A site built from strands, loops and a little helix, with acidic, basic and nonpolar side chains close together, poses a problem of compensation. Every polar group that a binder buries there gives up water and needs a partner in return, within the space that the fold allows. The target considered here is a DUF2283 domain-containing protein, and the binder is an antibody Fv. The structures and binding effects described are all computed, and none has been measured.

Target sequence: MNESIEVTYYIKTLEGLFLTNIPKEPSDATYHASRPREYNGLENVNVDWEKHLVVVIETITHKKYKTVSPSELEVIESD

Starting Fv sequence: VH: EVQLVQSGPELKKPGASVKVSCKASGYTFTDHAINWVRQAPGQGLEWMGWIEIDDGEPTYADDFKGRFVFSLDTSVSTAYLQISSLKAEDTAVYYCERLSEDNNWGQGTLVTVSS VL: DIQVTQSPSSLSASVGDRVTITCITSTDVDSFFNWYQQKPGKVPKLLISGGSRLKPGVPSRFSGSGSGTDFTLTISSLQPEDVATYYCLQTGSDYRTFGQGTKVEIK

Computed backbone of the complex, before any changes:
């Protein structure tokens, strides 16, 4: 049970442009050439789906647990 | 009707600068990035980069980092390509294109660099 | 840095011939691939996007196929008005890369 999978999406036009908003209507869609938005779901995205492709992103997280004494660590710094 | 109208041909000497304009009409200018493409005489198409119109952020192809500068003036719906320190090999037709699902190109601007 | 190799660089065919133009990318670009036609003295015209989606108004004798790294433009029956240079364009990265072009002529 040390593995989890999350699925997110990019949405691109057939011409290679990235959708950047959640349009209420297809005419409200906004696009960038190189700055994609990750979508958690597609159900509220109102575009002409015949003119778009979906890039499926699977993020797999593996956790490893190791217990150490504080003296075994070099430096603990906050980011 | 979407139109991109570019400035007229330029004849320049090596070392000079040139600024090509690309005036857009028939759509909301800030909704679409502007792409720049070069075509040297008798040669193929070369992607130069684009400028995002909403914040003016440019992206340049590697060969065009340096002397080539994209800019814009949203008050007149116009994108610009400036080339400094012109060289003979900069002689080409320069196109602007609206990045969209449509086929919207400017008519091209011939820049000729010769002694 | 995605390289695009387009072949052939030129071809000559008879009216009615089937013509095939190929582009190969150095990296998988999924279906993010366009084809353009440029007639002498004219601006480029987008024919196909998404590898295979024909743009409105483009004659049905044009078709695109392929995904990943290998892409093909086919003209099923060459017509006199198809004399042009054809370019492919990869759009699968932050950069865009044109193929070198294929000049199509009639014998």
């Amino acid at each position: 049970m040390n593995e989890s999978i999350e699925v997110t999406y990019y949405i691109k036009t057939l011409e290679g442009l990235f959708l950047t908003n959640i349009p209420k209507e297809p005419s409200d869609a906004t696009y960038h050439a190189s700055r994609p938005r990750e979508y958690n779901g597609l159900e509220n995205v109102n575009v002409d789906w015949e003119k778009h492709l979906v890039v499926v992103i699977e993020t797999i997280t593996h956790k490893k647990y190791k217990t150490v004494s504080p003296s075994e660590l070099e430096v603990i710094e906050s980011d | 009707e979407v139109q991109l109208v570019q400035s007229g041909p330029e004849l320049k000497k090596p070392g000079a600068s040139v600024k090509v304009s690309c005036k857009a009409s028939g759509y909301t200018f800030t909704d679409h990035a502007i792409n720049w493409v070069r075509q040297a005489p008798g040669q193929g198409l070369e992607w130069m980069g684009w400028i995002e119109i909403d914040d003016g952020e440019p992206t340049y192809a590697d060969d065009f980092k340096g002397r080539f500068v994209f800019s814009l003036d949203t008050s007149v719906s116009t994108a610009y390509l400036q080339i400094s320190s012109l060289k003979a090999e900069d002689t080409a037709v320069y196109y602007c294109e609206r990045l969209s699902e449509d086929n919207n190109w400017g008519q091209g601007t011939l820049v000729t660099v010769s002694s | 840095d995605i390289q695009v190799t387009q072949s052939p660089s030129s071809l000559s065919a008879s009216v009615g011939d089937r013509v095939t133009i190929t582009c190969i990318t150095s990296t998988d670009v999924d279906s993010f691939f366009n084809w353009y036609q440029q007639k002498p003295g004219k601006v480029p015209k987008l024919l196909i996007s998404g590898g295979s989606r024909l743009k409105p108004g483009v004659p049905s004798r044009f078709s695109g196929s392929g995904s990943g790294t290998d892409f093909t433009l086919t003209i099923s029956s060459l017509q006199p008005e198809d004399v042009a240079t054809y370019y492919c364009l990869q759009t699968g990265s932050d950069y865009r890369t044109f193929g070198q072009g294929t000049k199509v002529e009639i014998k």

HC and LC denote the binder's heavy and light chains, each numbered sequentially. Every candidate is made from, and compared with, the baseline, meaning the best design so far.

The first candidate carries HC D31Q in CDR-H1. The original aspartate has no assignable contacts, because the starting Fv cannot be placed reliably on the target. One would expect this variant to bind more tightly than the baseline, and it is carried forward. The glutamine hydrogen-bonds to the backbone of target S27, D28 and A29 and rests against T30, while its own backbone pairs with that of target Y31. A neutral amide can donate hydrogen bonds to carbonyls that a carboxylate would repel, which probably explains the gain.

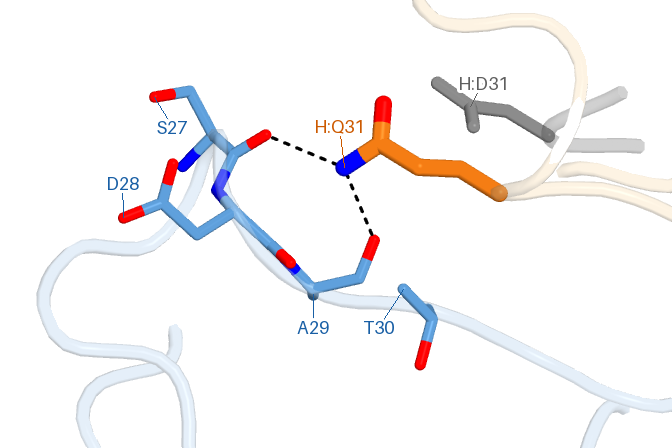
HC D31Q beside target S27, D28, A29 and T30, with the old side chain in gray, the new in orange and target residues in blue. These views use one predicted model apiece and draw its polar contacts as dashes; some don't hold up in repeat predictions, and the text doesn't count them.

The next candidate combines LC S49F and LC R53G. Framework residue S49 lies against target L14 and E15 and hydrogen-bonds to E15, while R53 in CDR-L2 contacts target L14 and bonds to the backbone of E50. Once both substitutions are introduced, the predicted interaction weakens greatly. No dependable binding geometry remains. Crowding by phenylalanine and loss of the arginine side chain are both plausible causes, and this pair cannot separate them.

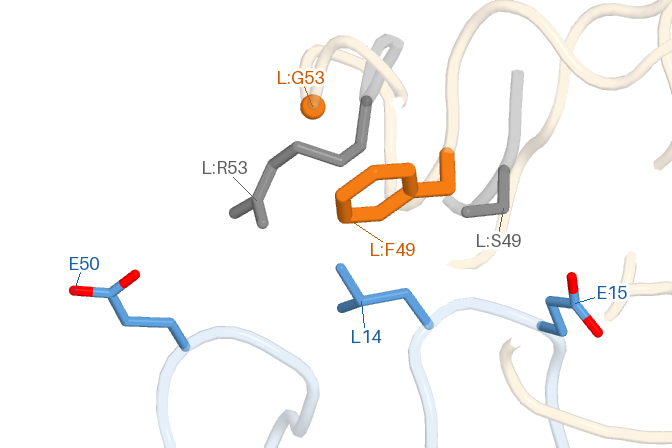
LC S49F and R53G with target L14, E15 and E50.

LC R96D reverses the charge of a CDR-L3 residue that only grazes target E15, G16 and L17. With it in place, the binder is predicted to underperform the baseline. Its placement becomes uncertain, perhaps because a carboxylate is unwelcome near target E15.

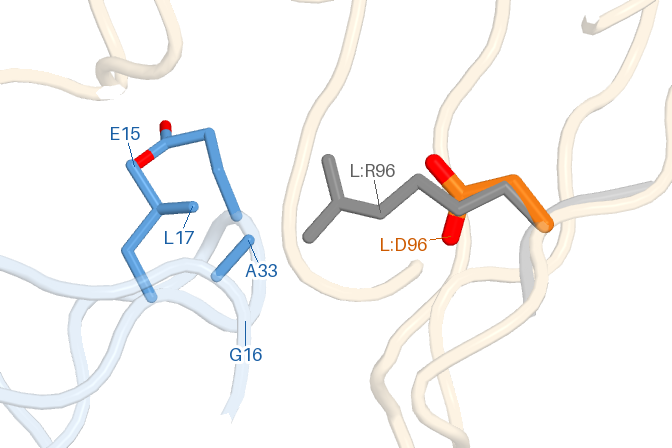
LC R96D, laid onto the earlier design's pose, with target E15, G16, L17 and A33.

LC N34W replaces a CDR-L1 asparagine in light contact with target L14 and E15. One would expect the variant to bind far more weakly than the baseline. The complex is no longer well defined, which suggests that there is too little room for an indole ring.

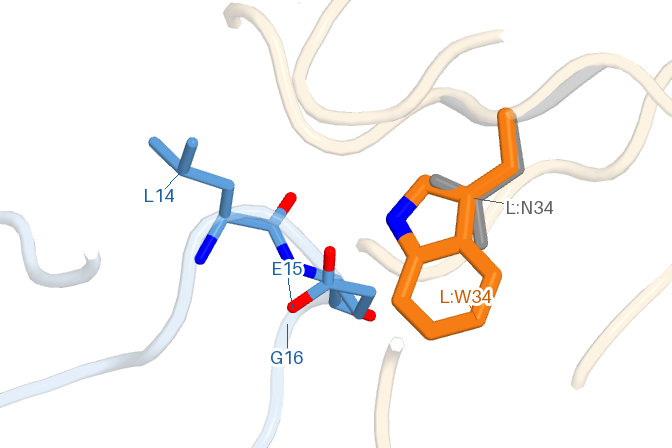
LC N34W, superposed on the earlier design's pose, with target L14, E15 and G16.

LC T91E alters a CDR-L3 threonine that hydrogen-bonds to the backbone of target E15. Once it is introduced, the modelled interaction weakens sharply. The Fv finds no settled orientation, and the likely difficulty is a longer, acidic side chain next to the target's own glutamate.

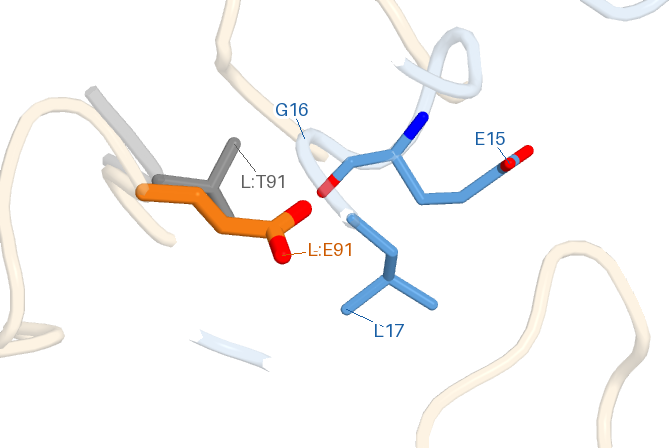
LC T91E, overlaid on the earlier design's pose, with target E15, G16 and L17.

HC D55Y changes the CDR-H2 aspartate that forms a salt bridge with target R35. With tyrosine in place, the binder is predicted to fall far below the baseline. No trustworthy complex emerges, presumably because a bulky neutral ring cannot replace the charge pairing.

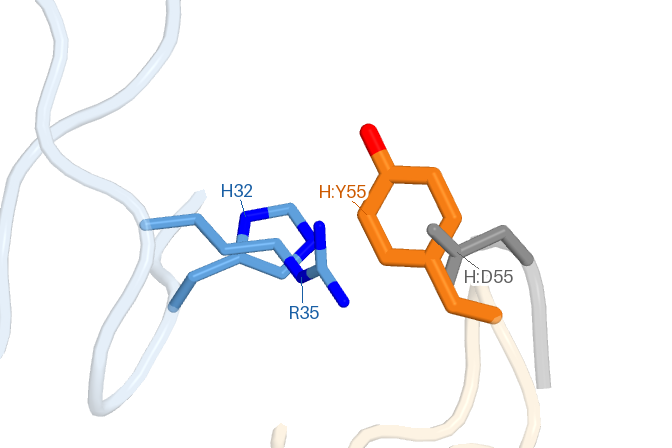
HC D55Y with target H32 and R35.

LC F32M exchanges a CDR-L1 phenylalanine that sits against target K12, G16 and L53. One would expect this variant to bind more tightly, and it becomes the baseline. Methionine retains only the contact with K12, so more extensive packing does not explain the result. A flexible side chain may simply fit this surface more easily than a rigid ring.

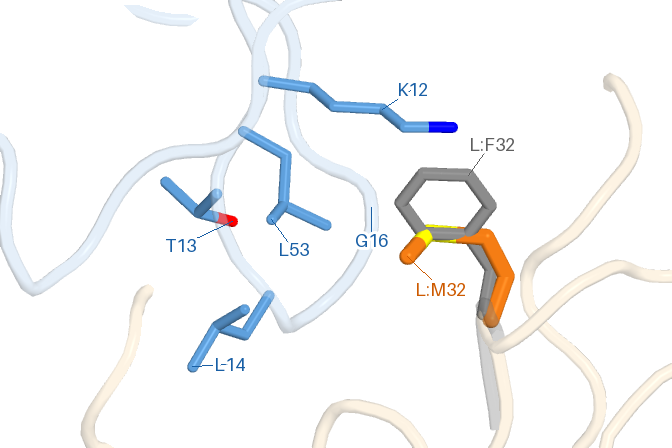
LC F32M with target K12, T13, L14, G16 and L53.

HC N103D adds a negative charge at a CDR-H3 position with no persistent target contact. Once it is introduced, the predicted interaction weakens greatly. The binding mode becomes unclear. Direct contacts offer no explanation, although a charge here might disturb the loop or its surroundings.

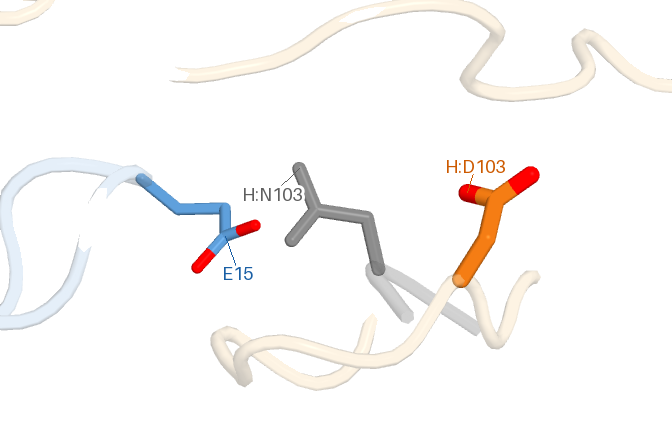
HC N103D with target E15.

LC D94I replaces a CDR-L3 aspartate resting on target S34. With isoleucine in place, the binder is expected to underperform the baseline. The S34 contact survives and others appear: HC W50 meets target S34, HC E52 gains a hydrogen bond to it, and HC D54 forms a salt bridge with target R35. These gains leave the decline unexplained, and show that added contacts need not improve a design.

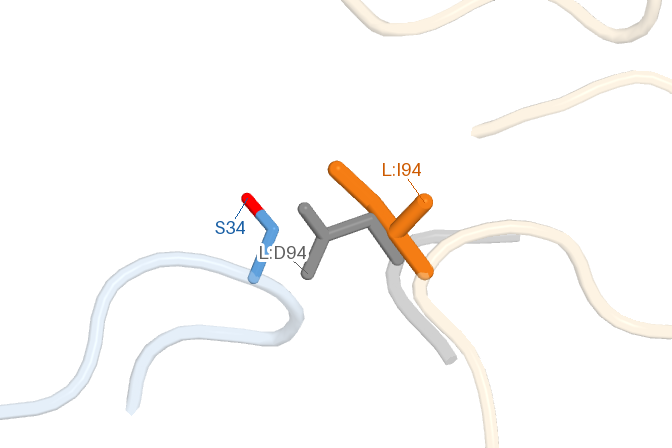
LC D94I with target S34.

HC Q31D restores the original aspartate in place of the glutamine that engages the target from S27 to Y31. One would expect this variant to bind far more weakly than the baseline. The Fv again lacks a reliable placement, supporting the inference that the amide's backbone hydrogen bonds anchor the complex.

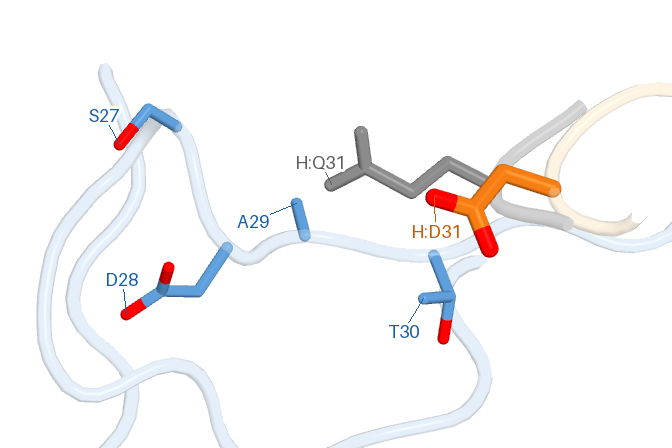
HC Q31D with target S27, D28, A29 and T30.

HC N103K puts a positive charge in place of the CDR-H3 asparagine, which has no lasting hold on the target. Once it is introduced, the computed interaction weakens severely. The orientation is again unresolved. Since aspartate fares similarly, repulsion by target E15 cannot be the whole explanation, and the position may tolerate charge of either sign poorly.

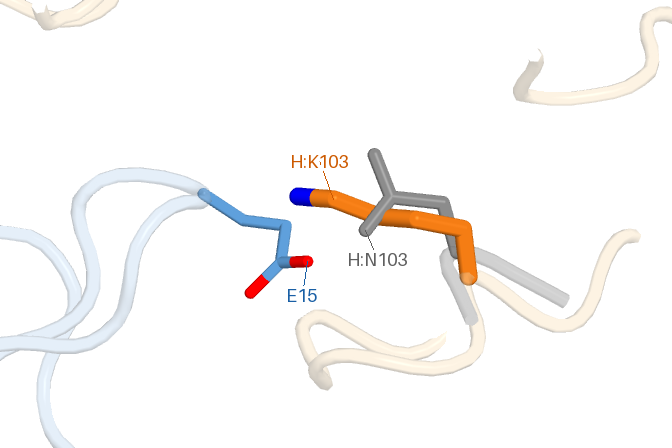
HC N103K with target E15.

LC R53Q changes the arginine that contacts target L14 and the backbone of E50. With glutamine in place, the binder is predicted roughly to match the baseline, which keeps its arginine. Packing on L14 persists, the E50 hydrogen bond disappears, and HC E101 comes close to the like charge of target E15. That hydrogen bond therefore seems dispensable when a side chain still covers L14.

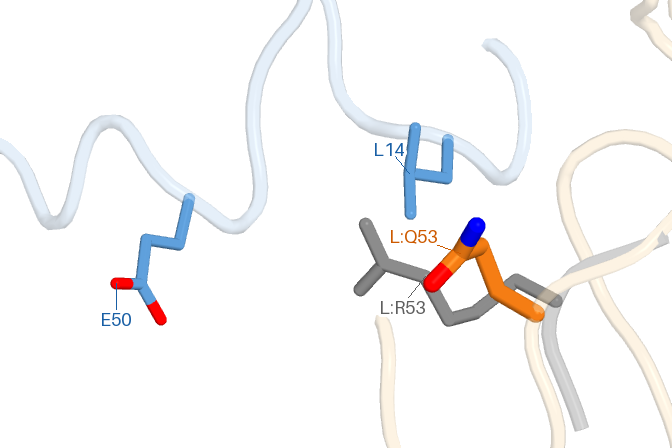
LC R53Q with target L14 and E50.

LC F33L reduces the size of a CDR-L1 residue that makes no consistent contact with the target. One would expect the variant to bind more tightly than the baseline, and it is adopted. Leucine makes no such contact either, so the benefit is presumably indirect, perhaps through the packing that supports the loop.

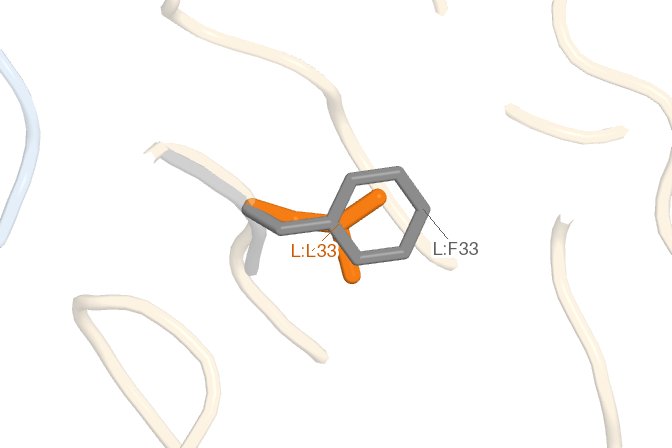
LC F33L, with no target residue near enough to be drawn.

LC S31R lengthens a CDR-L1 serine that just brushes target L53. Once it is introduced, the predicted interaction persists essentially unaltered, and the baseline stands. Both the arginine and LC M32 now lie against target L53. The extra packing may be offset by the cost of restraining a long, charged side chain.

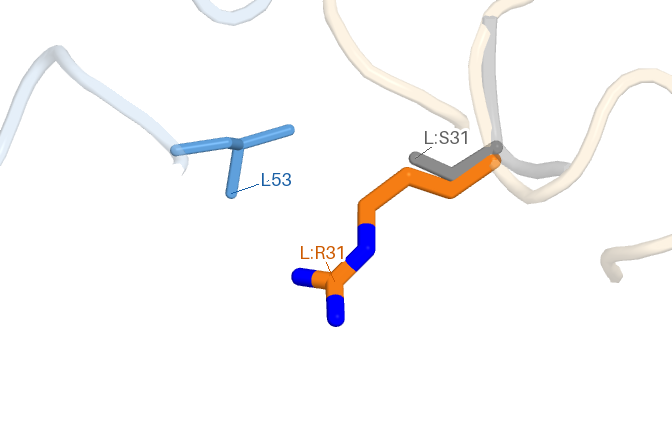
LC S31R with target L53.

HC E52L replaces a CDR-H2 glutamate that leans on target H32 and hydrogen-bonds to the backbone of A33 and S34. With leucine in place, the binder is predicted to underperform the baseline by a wide margin. No convincing arrangement remains, probably because a hydrocarbon cannot accept hydrogen bonds from backbone amides.

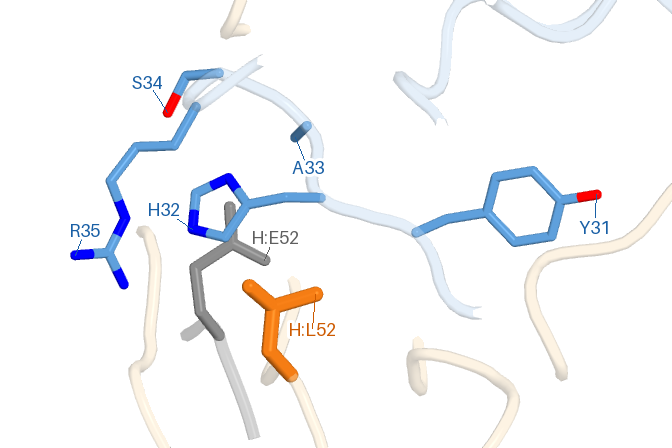
HC E52L with target Y31, H32, A33, S34 and R35.

Another candidate pairs HC N103S with LC T91A. The asparagine has no stable target contact, whereas the threonine bonds to the backbone of target E15. One would expect this variant to bind more tightly than the baseline, and both substitutions are kept. The serine stays clear of the target, and the alanine only skims target E15 and G16. Elsewhere, LC N34 gains a hydrogen bond to the target E15 backbone, LC D30 forms a salt bridge with target K12, and LC D94 contacts target S34. Smaller side chains may let the Fv settle differently, but neither substitution can be credited alone.

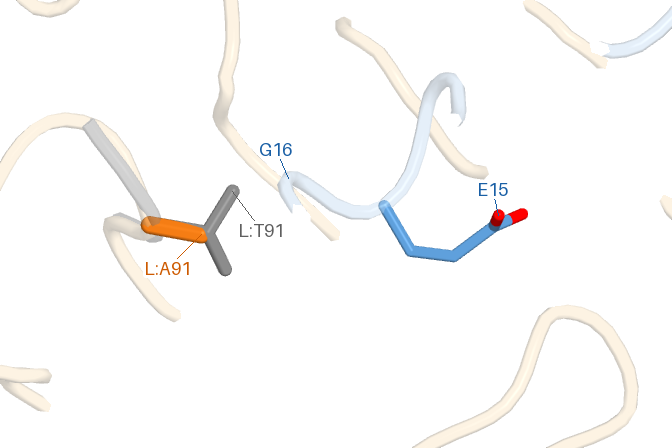
LC T91A with target E15 and G16.

LC S49N enlarges the framework serine that nestles against target L14 and E15 and hydrogen-bonds to E15. Once it is introduced, the modelled interaction weakens greatly. The complex loses definition even though asparagine is polar. Together with the earlier phenylalanine-containing candidate, this suggests a tight limit on size.

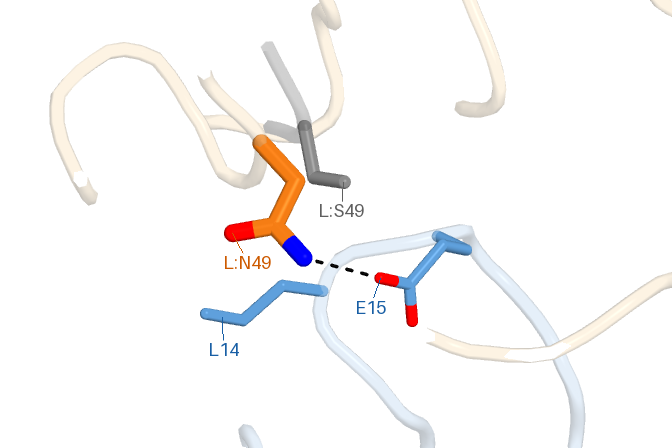
LC S49N with target L14 and E15.

LC S31R is tried on the updated baseline, where the serine has no regular target contact. With arginine in place, the binder is predicted to perform about as well as the baseline, and the substitution is not retained. Arginine again reaches target L53, but the salt bridge between LC D30 and target K12 is lost, so the two effects may cancel.

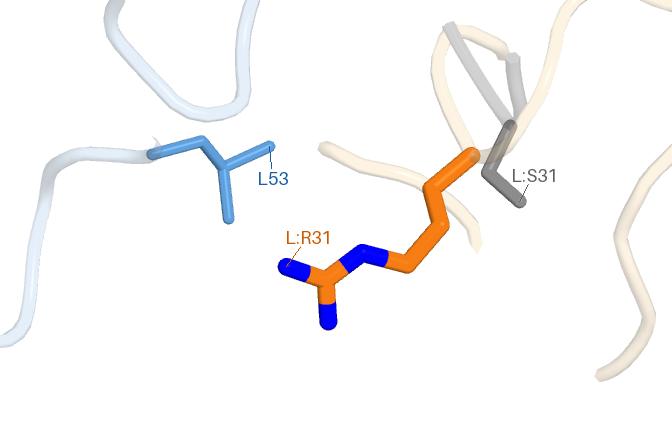
LC S31R with target L53.

The best design overall carries HC D31Q and N103S with LC F32M, F33L and T91A. It is predicted to bind far better than the starting Fv, with a well-defined interface.

Final Fv sequence: VH: EVQLVQSGPELKKPGASVKVSCKASGYTFTQHAINWVRQAPGQGLEWMGWIEIDDGEPTYADDFKGRFVFSLDTSVSTAYLQISSLKAEDTAVYYCERLSEDSNWGQGTLVTVSS VL: DIQVTQSPSSLSASVGDRVTITCITSTDVDSMLNWYQQKPGKVPKLLISGGSRLKPGVPSRFSGSGSGTDFTLTISSLQPEDVATYYCLQAGSDYRTFGQGTKVEIK

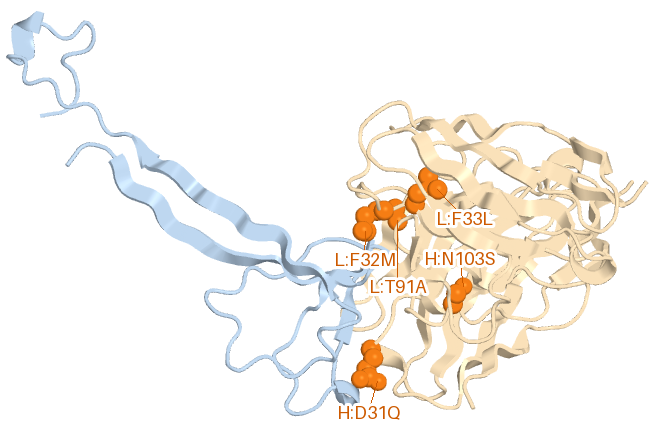
The whole final complex, with the target in pale blue, the binder in pale orange and side chains that differ from the start as orange spheres.

Against the target stretch from S27 to R35, the predictions favor polar groups matched to specific partners: an amide at HC 31 and a carboxylate at HC 52 for the backbone, and an acid at HC 55 for target R35. Around target K12 to L17, they favor a small hydroxyl side chain at LC 49, asparagine at LC 34, flexible methionine at LC 32 and arginine at LC 96. Arginine and glutamine serve about equally at LC 53. The final model also has salt bridges from LC D30, LC K55 and HC E101 to target K12, E15 and K51 respectively, although these binder positions are untested.

The predictions further favor leucine at LC 33, away from the target, and small neutral residues at LC 91 and HC 103 taken together. They disfavor added bulk at LC 34 or 49, acids at HC 31, LC 91 or LC 96, either charge at HC 103, and hydrophobic replacements for the acids at HC 52, HC 55 and LC 94.